Researcher: The target is the chitin-binding type-2 domain-containing protein of Cnaphalocrocis medinalis granulovirus: MLNRQHKQRETIGDWYNNRNTPDIENCQQYYNRLGILMSCPHDQRFDIVNTHDCRHYYLTNCKNRYNASFISCENIYNMLPTIEPFRNCNQYIDCSNNHLYTCPPQHNYDIELQKCLPKELVECGSRE

The starting nanobody is: EVQLVESGGGLVQAGGSLRLSCVASGIRLSPFFNAWYRQPPGNERDWVATIRGSTPKYADSVKGRFTVSRDNAKNTLYLQMNSLEPEDTATYYCWDVVQDIWGQGTLVTVSS

This is the structural model for those sequences.
Amino acid sequence: MLNRQHKQRETIGDWYNNRNTPDIENCQQYYNRLGILMSCPHDQRFDIVNTHDCRHYYLTNCKNRYNASFISCENIYNMLPTIEPFRNCNQYIDCSNNHLYTCPPQHNYDIELQKCLPKELVECGSRE
Amino acid sequence: EVQLVESGGGLVQAGGSLRLSCVASGIRLSPFFNAWYRQPPGNERDWVATIRGSTPKYADSVKGRFTVSRDNAKNTLYLQMNSLEPEDTATYYCWDVVQDIWGQGTLVTVSS
């Protein structure tokens, strides 16, 4: 039995059809792998730098795309209870009672793991 | 029993190299977030390197000399240490950040 020794070249178009792509104007919008227009969740924006997927507002660089403001615990959808990152990297907020928590010294709040970690391990993004 | 076990430490002359390994047993090493810390004699534990997903980060004191990597098939985290200096003398610990499990440490001594 002979091994296959020739591959058909894949076109660049075929490669692009297998991933999400950004909307050129709105950071909260993207096209999925089927070419359908999608929106990220309210607290997320479409990341073209690292993940090529929706990522938290604070962790996403929108480049030149429109980036609507995000405010923690903004009551647009009455979603309670929710723990959210705050604009200070060492803080997070319980949206059910608007109680602001501060991480221990030398710790920042990790958005993806939803806990305080040593600051060297945490990506603050646009948080202060 | 769930453990992380470091190995590869020892005595090395300044300018030398060592490769540390951290093998997880009884659990899979988290493929997403692992770190190396070190504790110099008589001092607090200091961050050395992190690998998060496929992205490494390094403390300034080791950048360019140390390389962190993970082999998921072998359930092992590595730290390649080159151009070692006496100030690198410490006990080196691995940490699975997601599972919050630390290894027992391996001693590295760099002589001048």

Numbering each chain sequentially, how does it sit?

Modeller: Binder F33, Y37, W47, W95, V97 and V98 cover a hydrophobic patch formed by target L113, L117, P118 and L121. In CDR2, R52 forms salt bridges with target D110 and E112, while R52 and K57 hydrogen-bond to the target backbone. These structures and all binding effects are computed, not measured.

Researcher: What happens to affinity with K57→R/V98→Y?

Modeller: Predicted affinity falls. Arginine keeps the hydrogen bond to target E120's backbone, tyrosine still meets target L113, and binder Y37 gains a hydrogen bond. The contacts don't explain the loss, and the start remains our reference.

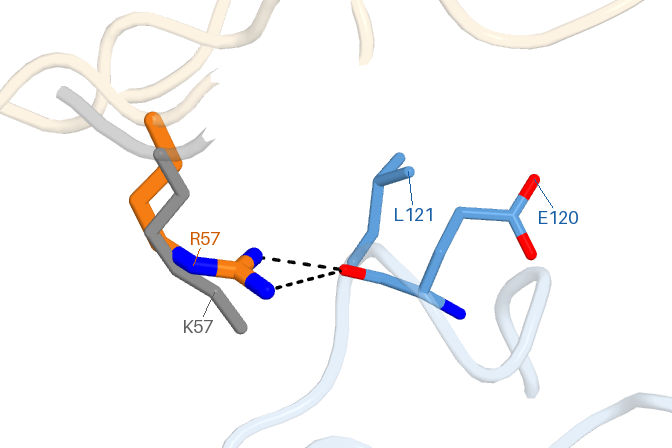
K57→R near target E120 and L121, with the old side chain gray, the new orange and target residues blue. Dashes in these pictures mark polar contacts in a single prediction; the discussion ignores those that don't recur across predictions.

Researcher: How does F33→L/V98→T look for binding?

Modeller: Promising: modelled binding improves, making this the reference. Both positions still touch target L113. The smaller L33 gives up target L117 and L121, while binder F32 gains target E112 and L113, so CDR1 may settle better.

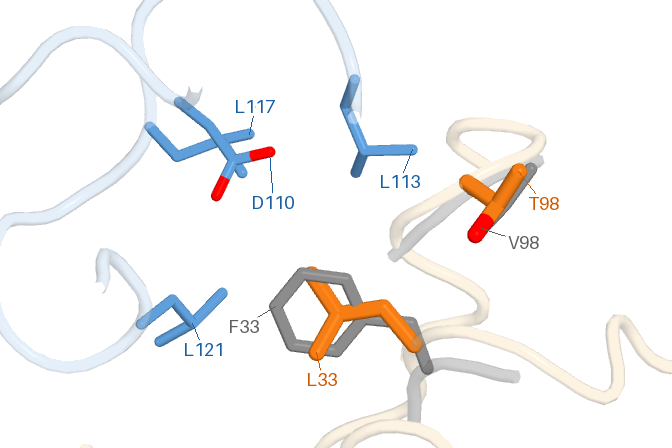
F33→L/V98→T beside target D110, L113, L117 and L121.

Researcher: Summarise the binding consequence of L33→S/V97→I.

Modeller: Greatly reduced predicted binding, with no reliable pose. Binder L33 and V97 cover the target's leucines in the reference. Serine may remove needed hydrophobic surface, or isoleucine may crowd the patch.

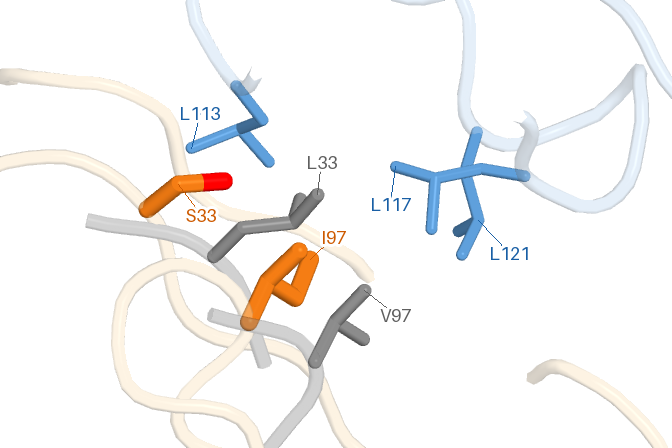
L33→S/V97→I with target L113, L117 and L121.

Researcher: What does P31→T/F32→I do to affinity?

Modeller: Computed affinity rises, and both swaps carry forward. Position 31 has no lasting contact either way, and isoleucine keeps phenylalanine's contacts with target E112 and L113. Binder L33 now reaches target L121, perhaps through a loop adjustment.

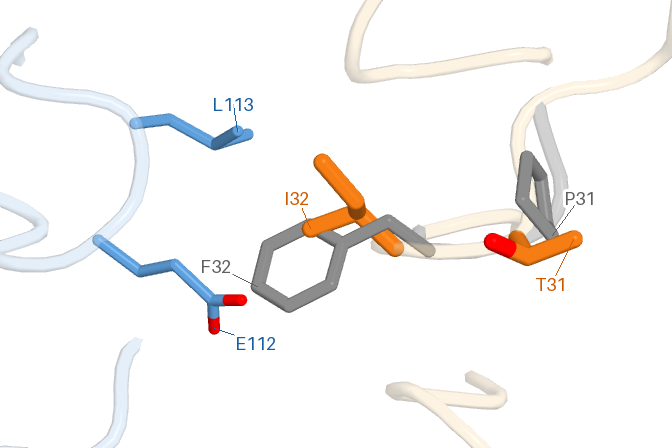
P31→T/F32→I with target E112 and L113.

Researcher: How does I32→F/L33→F look?

Modeller: Poor; predicted binding deteriorates. Position 33 keeps its partners, but position 32 loses target E112 and binder T98 loses target L113. Adjacent rings may fit awkwardly, despite a new hydrogen bond from binder Y37.

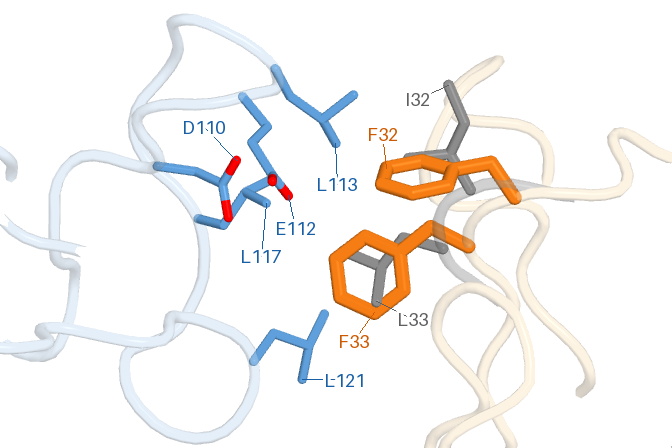
I32→F/L33→F near target E112, L113 and L121.

Researcher: Summarise the effect of I32→F/R52→K.

Modeller: Much weaker modelled binding. Position 32 keeps its contacts. Lysine retains the salt bridge to target E112, but loses target D110 and the hydrogen bond to L121's backbone, and sits near the target's positive R55. Its single amine probably cannot replace arginine's broad guanidinium group.

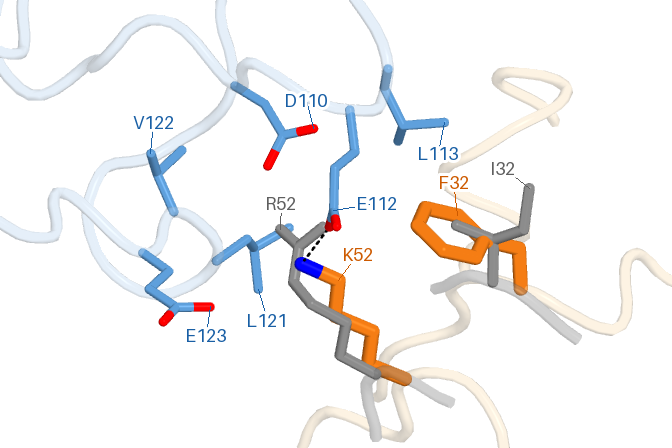
I32→F/R52→K near target D110, E112, L113 and L121.

Researcher: What happens to affinity with G53→Y/S54→T?

Modeller: It rises in the prediction, giving a new reference. Neither old residue has a steady contact. Y53 now lies against target N50, T51, R55 and E112, hydrogen-bonding to E112, and T54 hydrogen-bonds to target N50. Binder T50 and R52 also gain packing. This wider CDR2 footprint apparently outweighs the packing lost by binder I32 and L33.

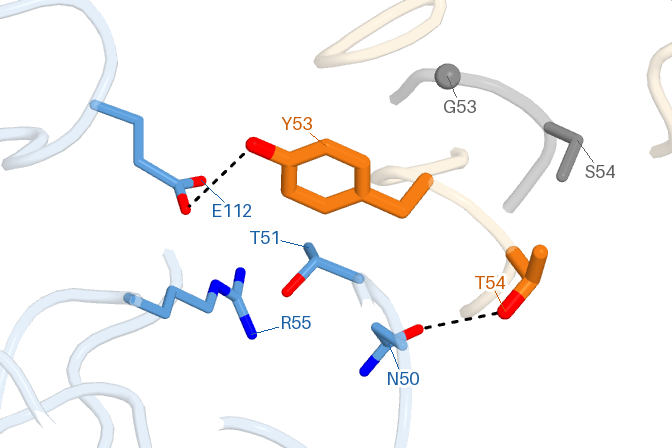
G53→Y/S54→T beside target N50, T51, R55 and E112.

Researcher: How does I32→N/T54→D look for binding?

Modeller: Unfavorable; computed binding weakens. Position 32 only grazes the target either way. Aspartate loses the hydrogen bond to target N50, and binder L33 and T50 lose their leucine contacts, which may outweigh new packing by binder Y37 and W95.

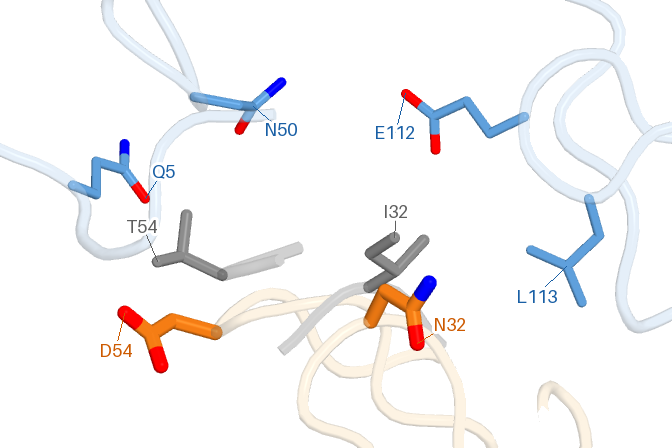
I32→N/T54→D with target N50, E112 and L113.

Researcher: Summarise the R52→L/V97→L variant.

Modeller: Sharply reduced predicted binding, and no dependable placement. Leucine cannot reproduce R52's salt bridges to target D110, E112 and E123, and may be too bulky where V97 meets the target's leucines. Either swap could be responsible.

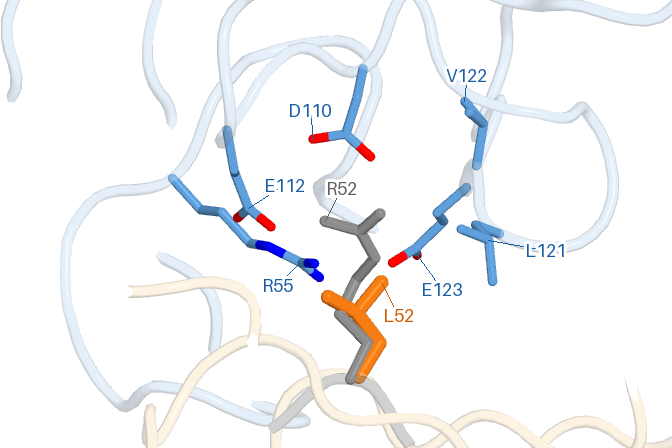
R52→L laid onto the earlier design's pose, near target D110, E112 and E123.

Researcher: What does R52→A/Y53→F do to affinity?

Modeller: Expected affinity falls steeply, and the pose is uncertain. Alanine removes the charge facing the target's acidic cluster, while phenylalanine lacks tyrosine's hydroxyl, a likely partner for target E112. Both losses could matter.

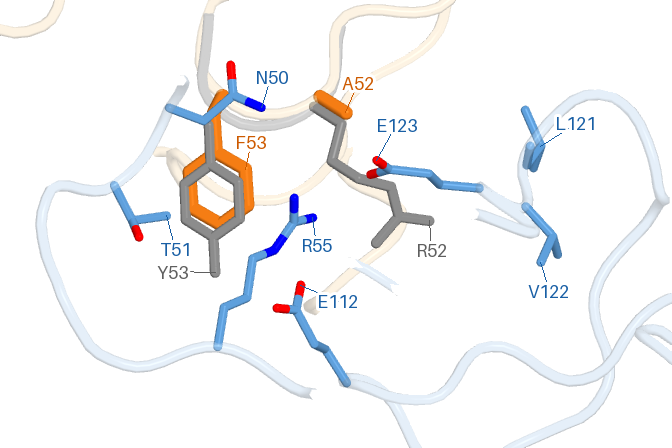
R52→A/Y53→F with target N50, R55, E112 and E123.

Researcher: How does L33→N/V97→S look?

Modeller: Very poor; modelled binding drops sharply. N33 trades target L113 for a backbone hydrogen bond to L121, and S97 keeps target L113 but loses L117 and L121. New polar contacts, including a salt bridge from binder D100 to target K115, seem unable to replace hydrophobic burial.

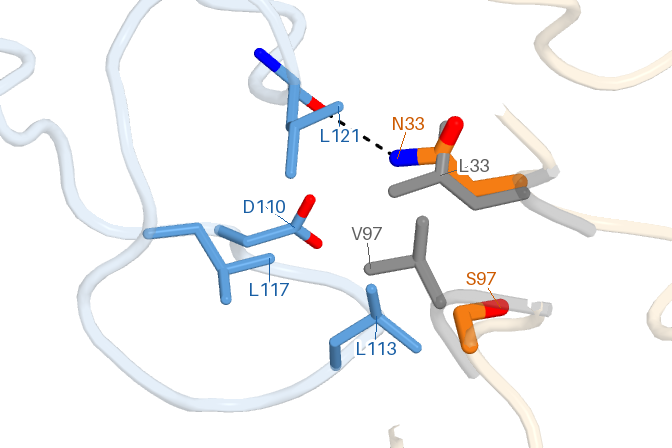
L33→N/V97→S near target L113, L117 and L121.

Researcher: Summarise the consequence of T50→V/T54→I.

Modeller: Essentially unaltered predicted binding, so the reference stays. Valine, shaped like threonine, still rests on target L121. Isoleucine loses the hydrogen bond to target N50 and merely brushes it, suggesting that bond is dispensable or its loss is offset.

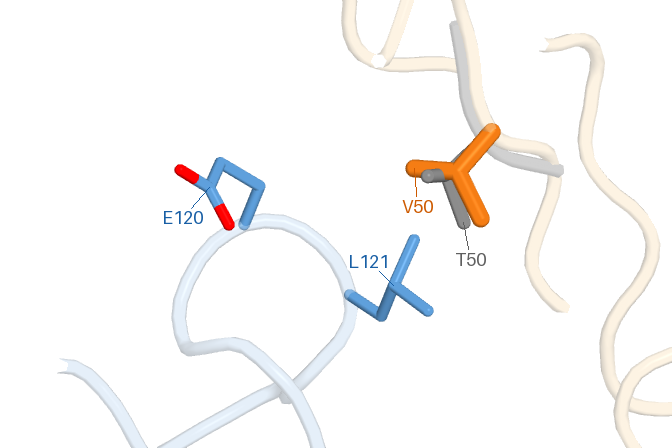
T50→V beside target E120 and L121.

Researcher: What happens to affinity with L33→M/Y53→R?

Modeller: Computed affinity falls. Methionine keeps contact with target L113. Arginine forms a salt bridge to target E112 but gives up tyrosine's broad packing, which the added charge probably cannot repay.

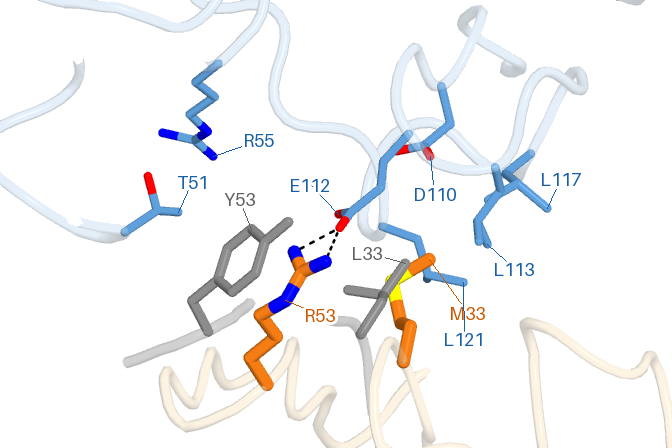
L33→M/Y53→R near target T51, R55, E112 and L113.

Researcher: How does Y53→N/T98→G look for binding?

Modeller: Poor; predicted binding declines. Asparagine holds none of tyrosine's contacts, and glycine only skims target L113, where threonine packs. Binder R52 also loses target E123. The smaller side chains plausibly leave too much surface uncovered.

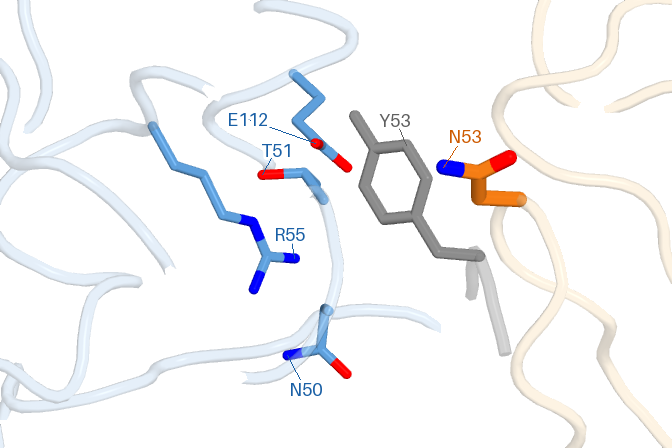
Y53→N with target N50, T51, R55 and E112.

Researcher: Summarise the T50→L/V97→L variant.

Modeller: Greatly reduced modelled binding, without a trustworthy pose. Binder T50 and V97 both touch target L121 in the reference, so larger side chains may overfill that space.

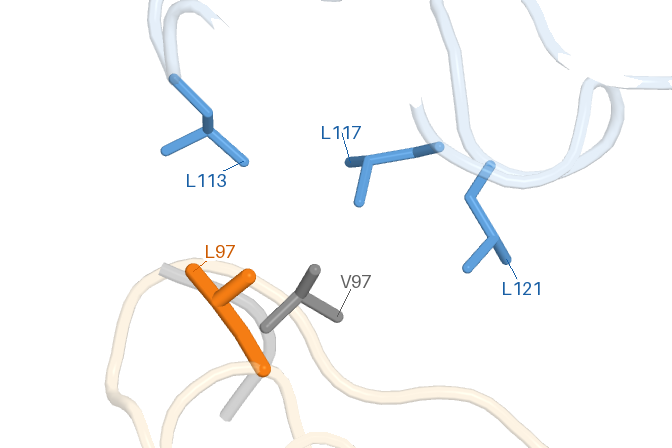
V97→L with target L113, L117 and L121.

Researcher: What does L33→V/T98→V do to affinity?

Modeller: Predicted affinity holds about steady, and the reference stays. Both valines preserve contact with target L113, which seems to accept several compact side chains. Binder R52 loses its salt bridge to target E123 and binder V97 leaves L113, while binder T50 gains a hydrogen bond to the target backbone.

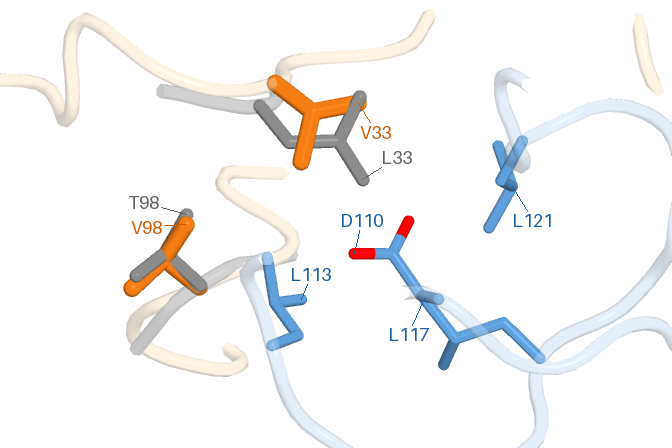
L33→V/T98→V near target L113, L117 and L121.

Researcher: Which design comes out best overall?

Modeller: The one carrying P31→T/F32→I/F33→L/G53→Y/S54→T/V98→T, with a confidently modelled interface and far better predicted binding than the start: EVQLVESGGGLVQAGGSLRLSCVASGIRLSTILNAWYRQPPGNERDWVATIRYTTPKYADSVKGRFTVSRDNAKNTLYLQMNSLEPEDTATYYCWDVTQDIWGQGTLVTVSS

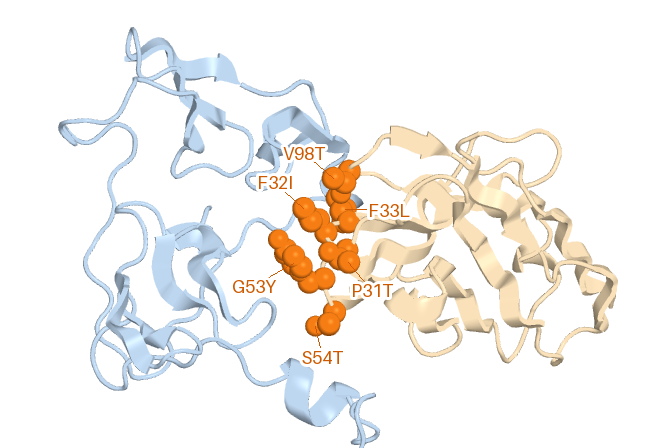
The final complex, target pale blue and binder pale orange, with side chains that differ from the start as orange spheres.

Researcher: What does this target want from a binder?

Modeller: The swaps come in pairs, so individual roles are inferred. The predictions favor arginine at binder position 52 for target D110 and E112, and tyrosine at 53 against target N50, T51, R55 and E112. Over the target's leucines, they favor compact binder side chains: valine at 97, leucine or valine at 33, and threonine or valine at 50 and 98. They argue against replacing R52 or Y53, enlarging V97, pairing phenylalanines at 32 and 33, or putting small polar residues at 33 and 97.